The target is a bacterial ubiquitin-like domain-containing protein, or possibly one domain of it. The binding site spans several strands and nearby loops, mixing hydrophobic side chains with exposed backbone and a pair of arginines. All structures and outcomes here are computed, and none has been tested experimentally.

Target sequence: MRNIEPLDITATDVTGQNVVNVNALDREMTVRELLESLVPRMRLPPMGNGGRPLTYQARLEREGRHLHSSEVVGEALQTSDRIMLQPTIEAGGC

Starting binder, a 63-residue miniprotein: SSLSKEEALEETAFLIGMFMGKAFNKYKRLVAEGKPKEAIREFIKDLKTIARIFKEEIEEIEQ

Here is the predicted structure of the unmutated complex.
Amino acid sequence: MRNIEPLDITATDVTGQNVVNVNALDREMTVRELLESLVPRMRLPPMGNGGRPLTYQARLEREGRHLHSSEVVGEALQTSDRIMLQPTIEAGGC
Amino acid sequence: SSLSKEEALEETAFLIGMFMGKAFNKYKRLVAEGKPKEAIREFIKDLKTIARIFKEEIEEIEQ
């Protein structure tokens, strides 16, 4: 019986100082769940200016795009993919 | 909740400063490891990455 190839990825922060390799990633988890596990593992800053909590997004290197938090990991990522975790800054309208 | 445009620009500046500090700490570490040429090349690369990321964020804020 053929098995699905293990989904192995690399996550980096903005300066590349924290690199985490995730092996056999659960294909059914969401990007949100993945990022929630990665932020503490990568020791990313939890707070921004004035103690405001930071929200992180992942940039997928292969496609040059940000991943939406609701995307399913097994559908969005391929083995050997690289993602960069970076802060999201959201401004309201008028 | 979301920030005003002015607050988002201030948050952007704060985060740029924070990441520049992280990049400089990496620079110092590489120099201490006896890798000064690598240290400066990596620092310049990091500054370019920081600028690119936050230029994109500013463009989104101003839309």
């Amino acid at each position: 019986m053929r098995n699905i190839e293990p989904l192995d990825i690399t996550a980096t922060d903005v300066t590349g100082q924290n690199v985490v390799n995730v092996n056999a990633l659960d294909r059914e988890m969401t990007v949100r769940e993945l990022l929630e596990s990665l932020v503490p593992r990568m020791r990313l800053p939890p707070m921004g200016n004035g103690g405001r909590p930071l929200t992180y997004q992942a940039r997928l290197e292969r496609e040059g795009r940000h991943l939406h938090s609701s995307e399913v990991v097994g559908e969005a990522l391929q083995t050997s993919d690289r993602i960069m975790l970076q802060p999201t800054i959201e401004a309201g309208g008028c | 909740s979301s920030l005003s445009k002015e607050e988002a620009l201030e948050e952007t500046a704060f985060l740029i400063g924070m990441f520049m500090g992280k990049a400089f700490n990496k620079y110092k570490r590489l120099v201490a490891e006896g890798k000064p040429k690598e240290a400066i090349r990596e620092f310049i690369k990091d500054l370019k990455t920081i600028a690119r990321i936050f230029k994109e964020e500013i463009e989104e804020i101003e839309q």

The binder meets the target with two helices and its N-terminal loop. Each design is built on the running best, initially this starting sequence, and compared with it.

The first swap is S1->Q, at the tip of the binder's loop, where serine grazes target R52. The predicted interface is about as stable as before. Glutamine brushes R52 and E90, and binder E11 picks up target I89, but these additions seem to count for little. The starting design stays.

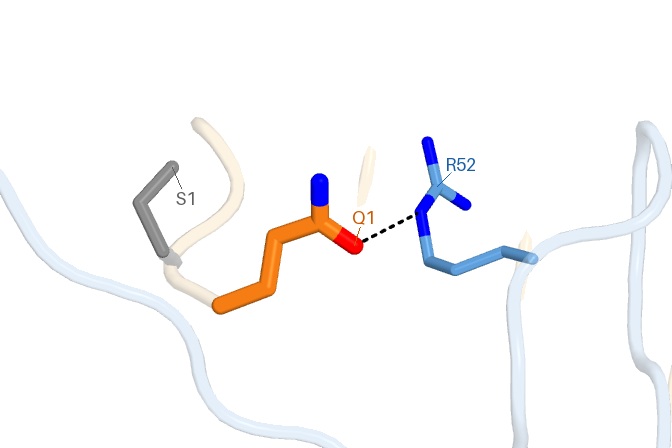
S1->Q beside target R52, with the old side chain gray, the new one orange and target residues blue. In every panel, a dashed line is a polar contact in that particular model; the text goes by what most predictions agree on, which may be fewer bonds.

A23->V + E56->S alters both helices. A23 in helix 1 lightly touches target T15 and Q17, while E56 in helix 2 forms a salt bridge with target R59. The pair likely disfavors complex formation and is dropped. No reliable pose emerges. Serine cannot keep the salt bridge and valine may crowd its neighbors, but the two effects cannot be separated here.

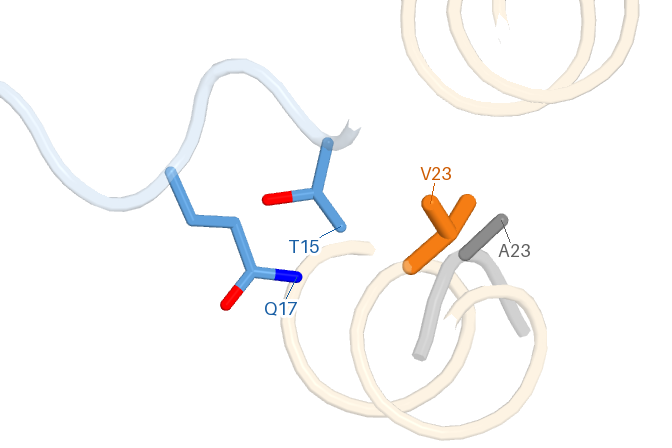
A23->V with target T15 and Q17.

E11->Q changes a helix 1 glutamate that lies against target N49 and hydrogen-bonds to its backbone. This is likely a setback, and E11 stays. The binder's placement becomes uncertain. Glutamine is nearly the same size and can still hydrogen-bond, so the negative charge probably matters, with target R52 nearby.

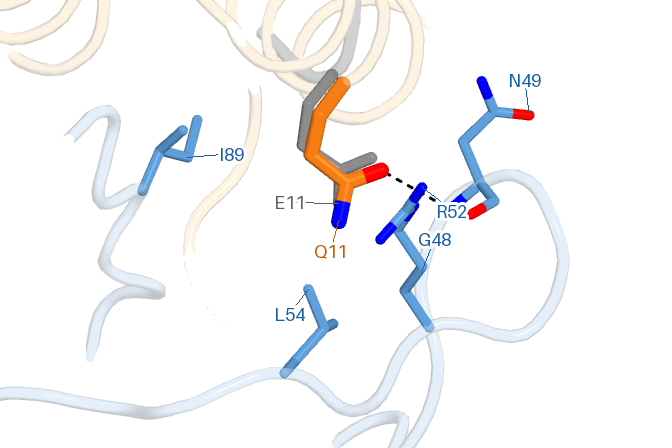
E11->Q among target G48, N49, R52, L54 and I89.

E11->K + F14->L changes that glutamate along with the phenylalanine a turn away, which rests on target G48 and N49. The interface is plausibly far less stable, and neither swap is kept. Again there is no dependable pose. Lysine may be repelled by target R52, and leucine lacks a flat ring to lay on the backbone, so either could contribute.

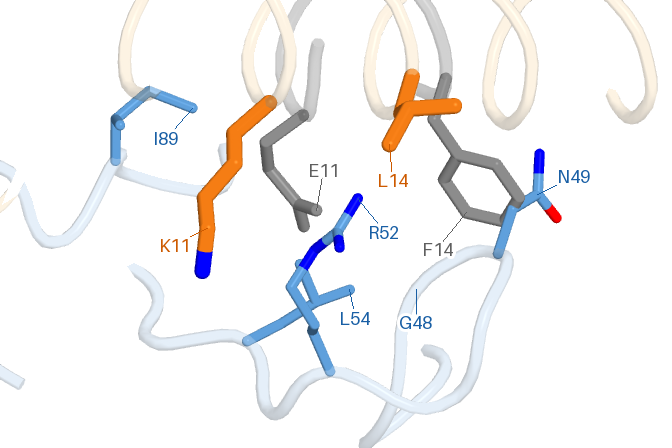
E11->K + F14->L near target G48, N49, R52, L54 and I89.

The binder has an R52 of its own, in helix 2, close to the like charge of target R59, and the next swap is R52->E. It likely leaves complex formation unaffected, so arginine remains. The glutamate makes no consistent contact with the target. An opposite charge apparently earns little unless it actually meets its partner.

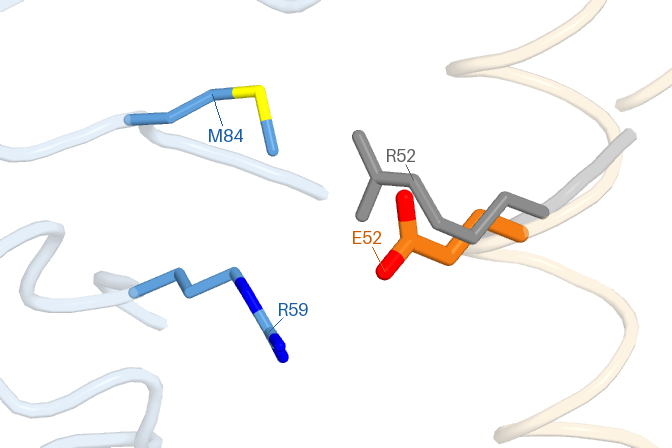
Binder R52->E with target R59 and M84.

F19->Y adds a hydroxyl to a helix 1 ring that sits on target V14 and P87. It is likely an improvement and becomes the running best. Tyrosine keeps the same partners, and binder R52 now leans on target R59. The hydroxyl may suit a partly exposed edge of the site, but no new hydrogen bond appears to explain the gain.

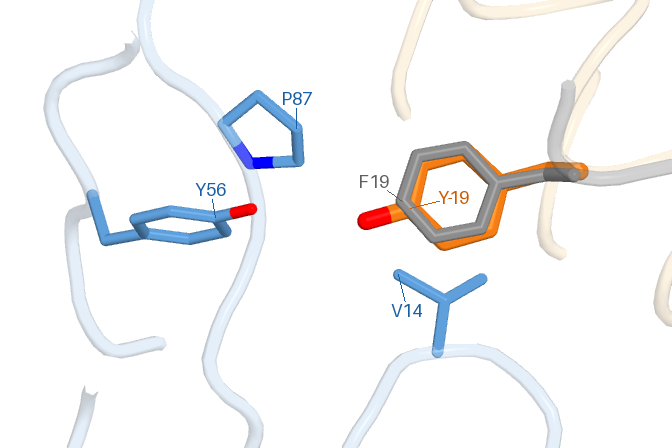
F19->Y with target V14, Y56 and P87.

A23->V comes next on its own, where alanine just reaches target T15. The modelled interface is much less stable, and alanine is retained. Valine presses on T15, while binder D46 loses its contact with that threonine and binder R52 comes off R59. The branched side chain probably wedges into a gap too narrow for it, and is also less comfortable in a helix.

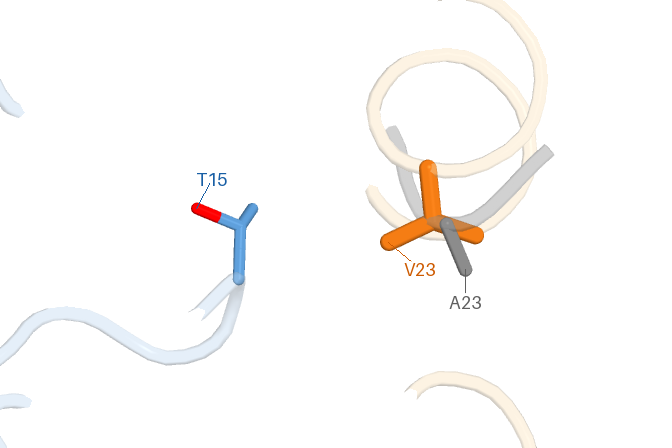
A23->V beside target T15.

R52->M replaces the binder arginine that now lies against target R59, positive charge beside positive charge. The swap likely favors complex formation and is carried forward. Methionine keeps the contact without the repulsion. Since glutamate also removed the positive charge and gained nothing, albeit before Y19 was present, the benefit probably needs a nonpolar chain resting along R59 as well.

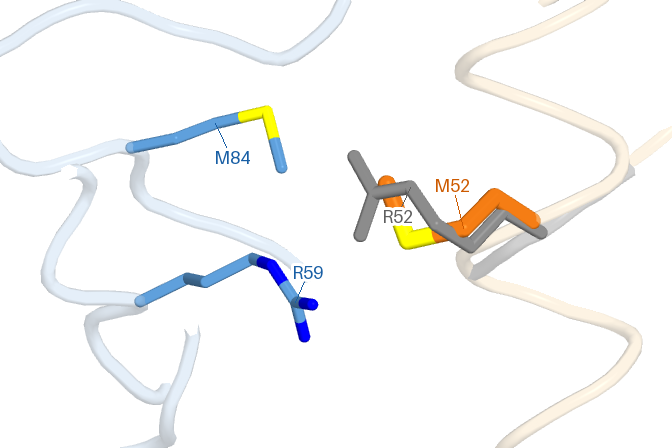
Binder R52->M with target R59 and M84.

S2->Y + A8->G changes a loop serine that contacts target A91 and a helix 1 alanine that skims I89 and A91. Together they are likely an improvement, giving a new running best. Y2 lies on target E90, G8 still only skims its neighbors, and binder L3 and E11 gain contacts with A91 and I89, respectively. The loop may settle more closely along the target's tail, though neither swap can be credited alone.

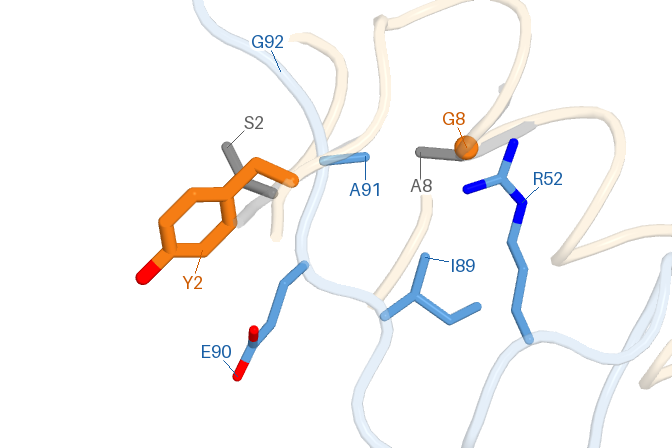
S2->Y + A8->G with target R52, I89, E90, A91 and G92.

Y19->F + I53->V removes the hydroxyl from the ring on target V14 and P87, and shortens a helix 2 isoleucine that touches V14, M84 and Q86. The interface is plausibly less stable, so both are discarded. F19 keeps its partners, but V53 no longer reaches V14, which binder T49 now touches. Undoing the earlier tyrosine gain could account for the decline, and thinner packing at position 53 may add to it.

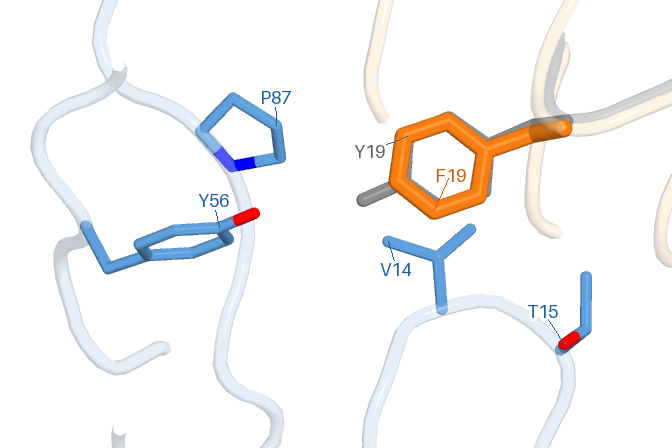
Y19->F with target V14, T15, Y56 and P87.

L3->F enlarges a loop residue that touches target R52 and A91 and forms backbone hydrogen bonds with E90 and G92. It likely disfavors complex formation, and leucine stays. Phenylalanine keeps all of this and adds packing against I89 and E90, so the contacts do not explain the result. Touching more of the target need not mean fitting it better.

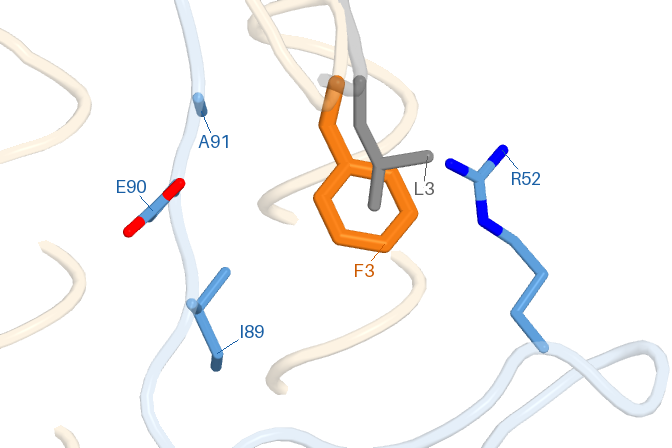
L3->F with target R52, I89, E90 and A91.

E11->A + F14->K takes away the glutamate, now touching target I89 as well as N49, and the ring over G48 and N49. This is likely a major setback and is not kept. The binder has no well-defined pose. Alanine cannot make the hydrogen bond, and lysine is probably a poor substitute for an aromatic face, though their shares of the loss are unknown.

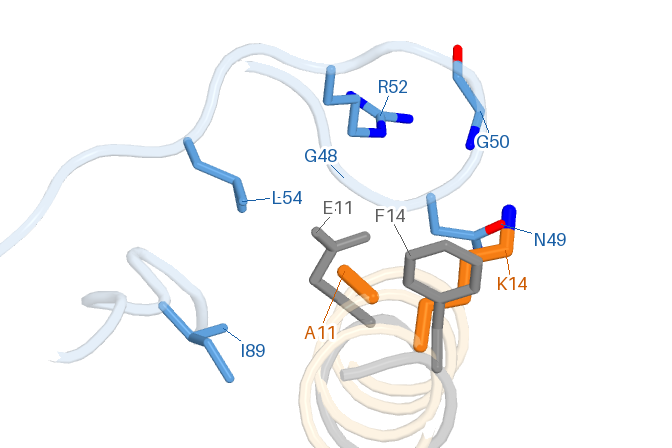
E11->A + F14->K laid onto the earlier design's pose, with target G48, N49, G50, R52, L54 and I89.

E11->T + F54->K changes the same glutamate and a helix 2 phenylalanine, both in contact with target I89. The interface is plausibly much less stable, and the running best stands. No trustworthy pose is found. Threonine is short and uncharged, while lysine would bring a charge up to a hydrophobic side chain, so either could be responsible.

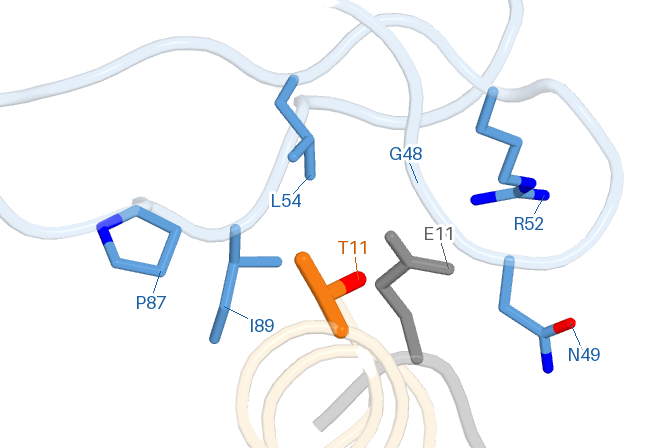
E11->T with target G48, N49, R52, L54, P87 and I89.

T12->A + E60->K trims a helix 1 threonine that rests on target I89 and reverses the charge of a helix 2 residue with no lasting target contact. The pair likely favors complex formation and becomes the running best. A12 only grazes I89, K60 brushes Q57 and T88, and binder I61 takes over from E57 in packing against I89. Alanine's preference for helices or the repacking around I89 may help, but neither swap is tested alone.

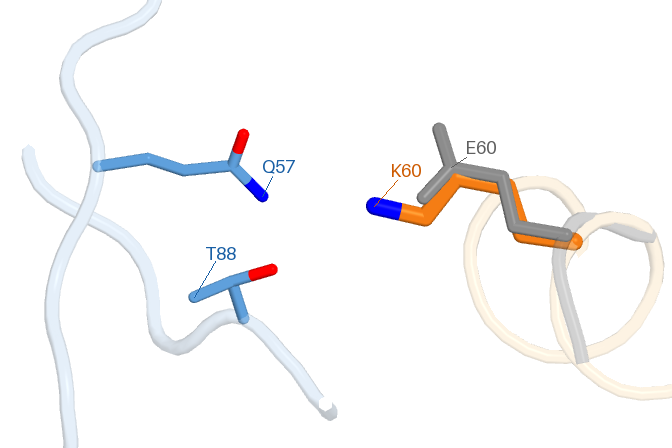
E60->K with target Q57 and T88.

F14->Y adds a hydroxyl to the ring covering target G48 and N49. It is likely a wash, and phenylalanine stays. Tyrosine covers the same residues, suggesting that the ring makes the contact and the hydroxyl adds little.

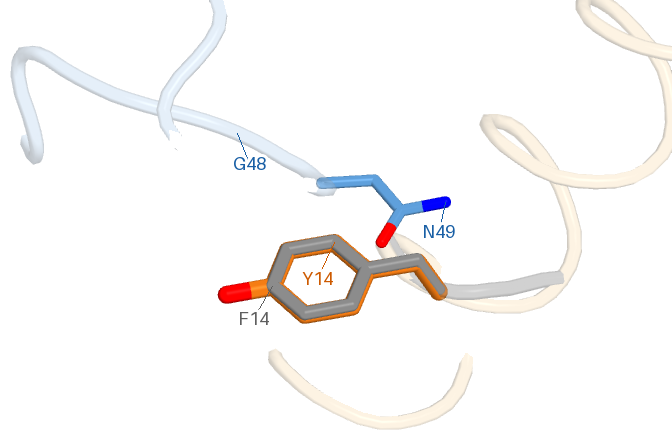
F14->Y with target G48 and N49.

G8->I puts a branched side chain where glycine lightly touches target I89 and A91. The predicted interface is less stable, and the swap is dropped. Isoleucine contacts A91, but binder Y2 loses E90 and A91, and L3 loses its backbone hydrogen bond with E90. The added bulk seems to pry the binder's loop off the target's tail.

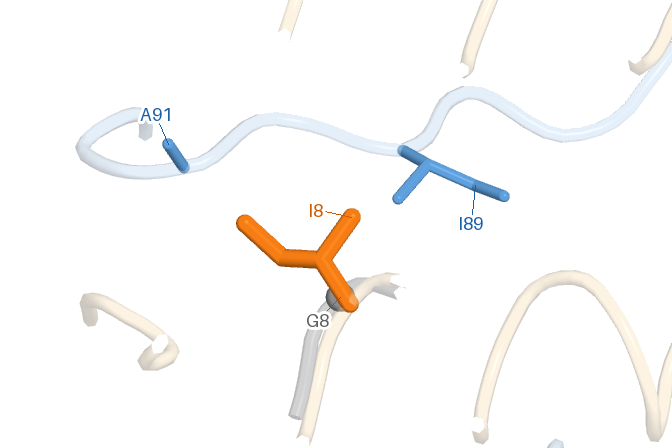
G8->I with target I89 and A91.

The best design overall carries S2->Y + A8->G + T12->A + F19->Y + R52->M + E60->K. It is predicted to be far better than the start, with a confidently modelled interface.

Final binder: SYLSKEEGLEEAAFLIGMYMGKAFNKYKRLVAEGKPKEAIREFIKDLKTIAMIFKEEIEKIEQ

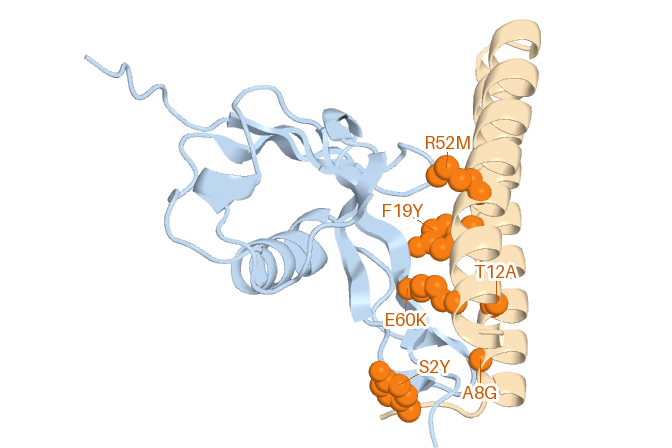
The final complex, with the target pale blue, the binder pale orange and side chains that differ from the start as orange spheres.

For this target, the predictions favor a glutamate at binder position 11, which in the final model hydrogen-bonds to the N49 backbone and forms a salt bridge with target R52. Every design that replaces it loses a dependable pose, although only glutamine is tested alone. Beside it, either phenylalanine or tyrosine serves at position 14, over target G48 and N49.

The hydrophobic center uses binder L15 on target L54, P87 and I89, binder I53 on V14, M84 and Q86, and binder F54 and I61 on I89, though none of these binder positions is varied alone. At position 19, tyrosine is favored over phenylalanine against V14 and P87. Facing target R59, the predictions prefer nonpolar methionine at 52, with binder E56 supplying the salt bridge. Along the target's tail, they favor L3 pairing its backbone with E90 and G92, accompanied by Y2 and a small residue at 8.

The changes to avoid, by these predictions, are losing the charge at 11, placing arginine against target R59, putting phenylalanine at 3, and adding branched bulk at 8 or 23, where a new contact comes at the cost of existing ones.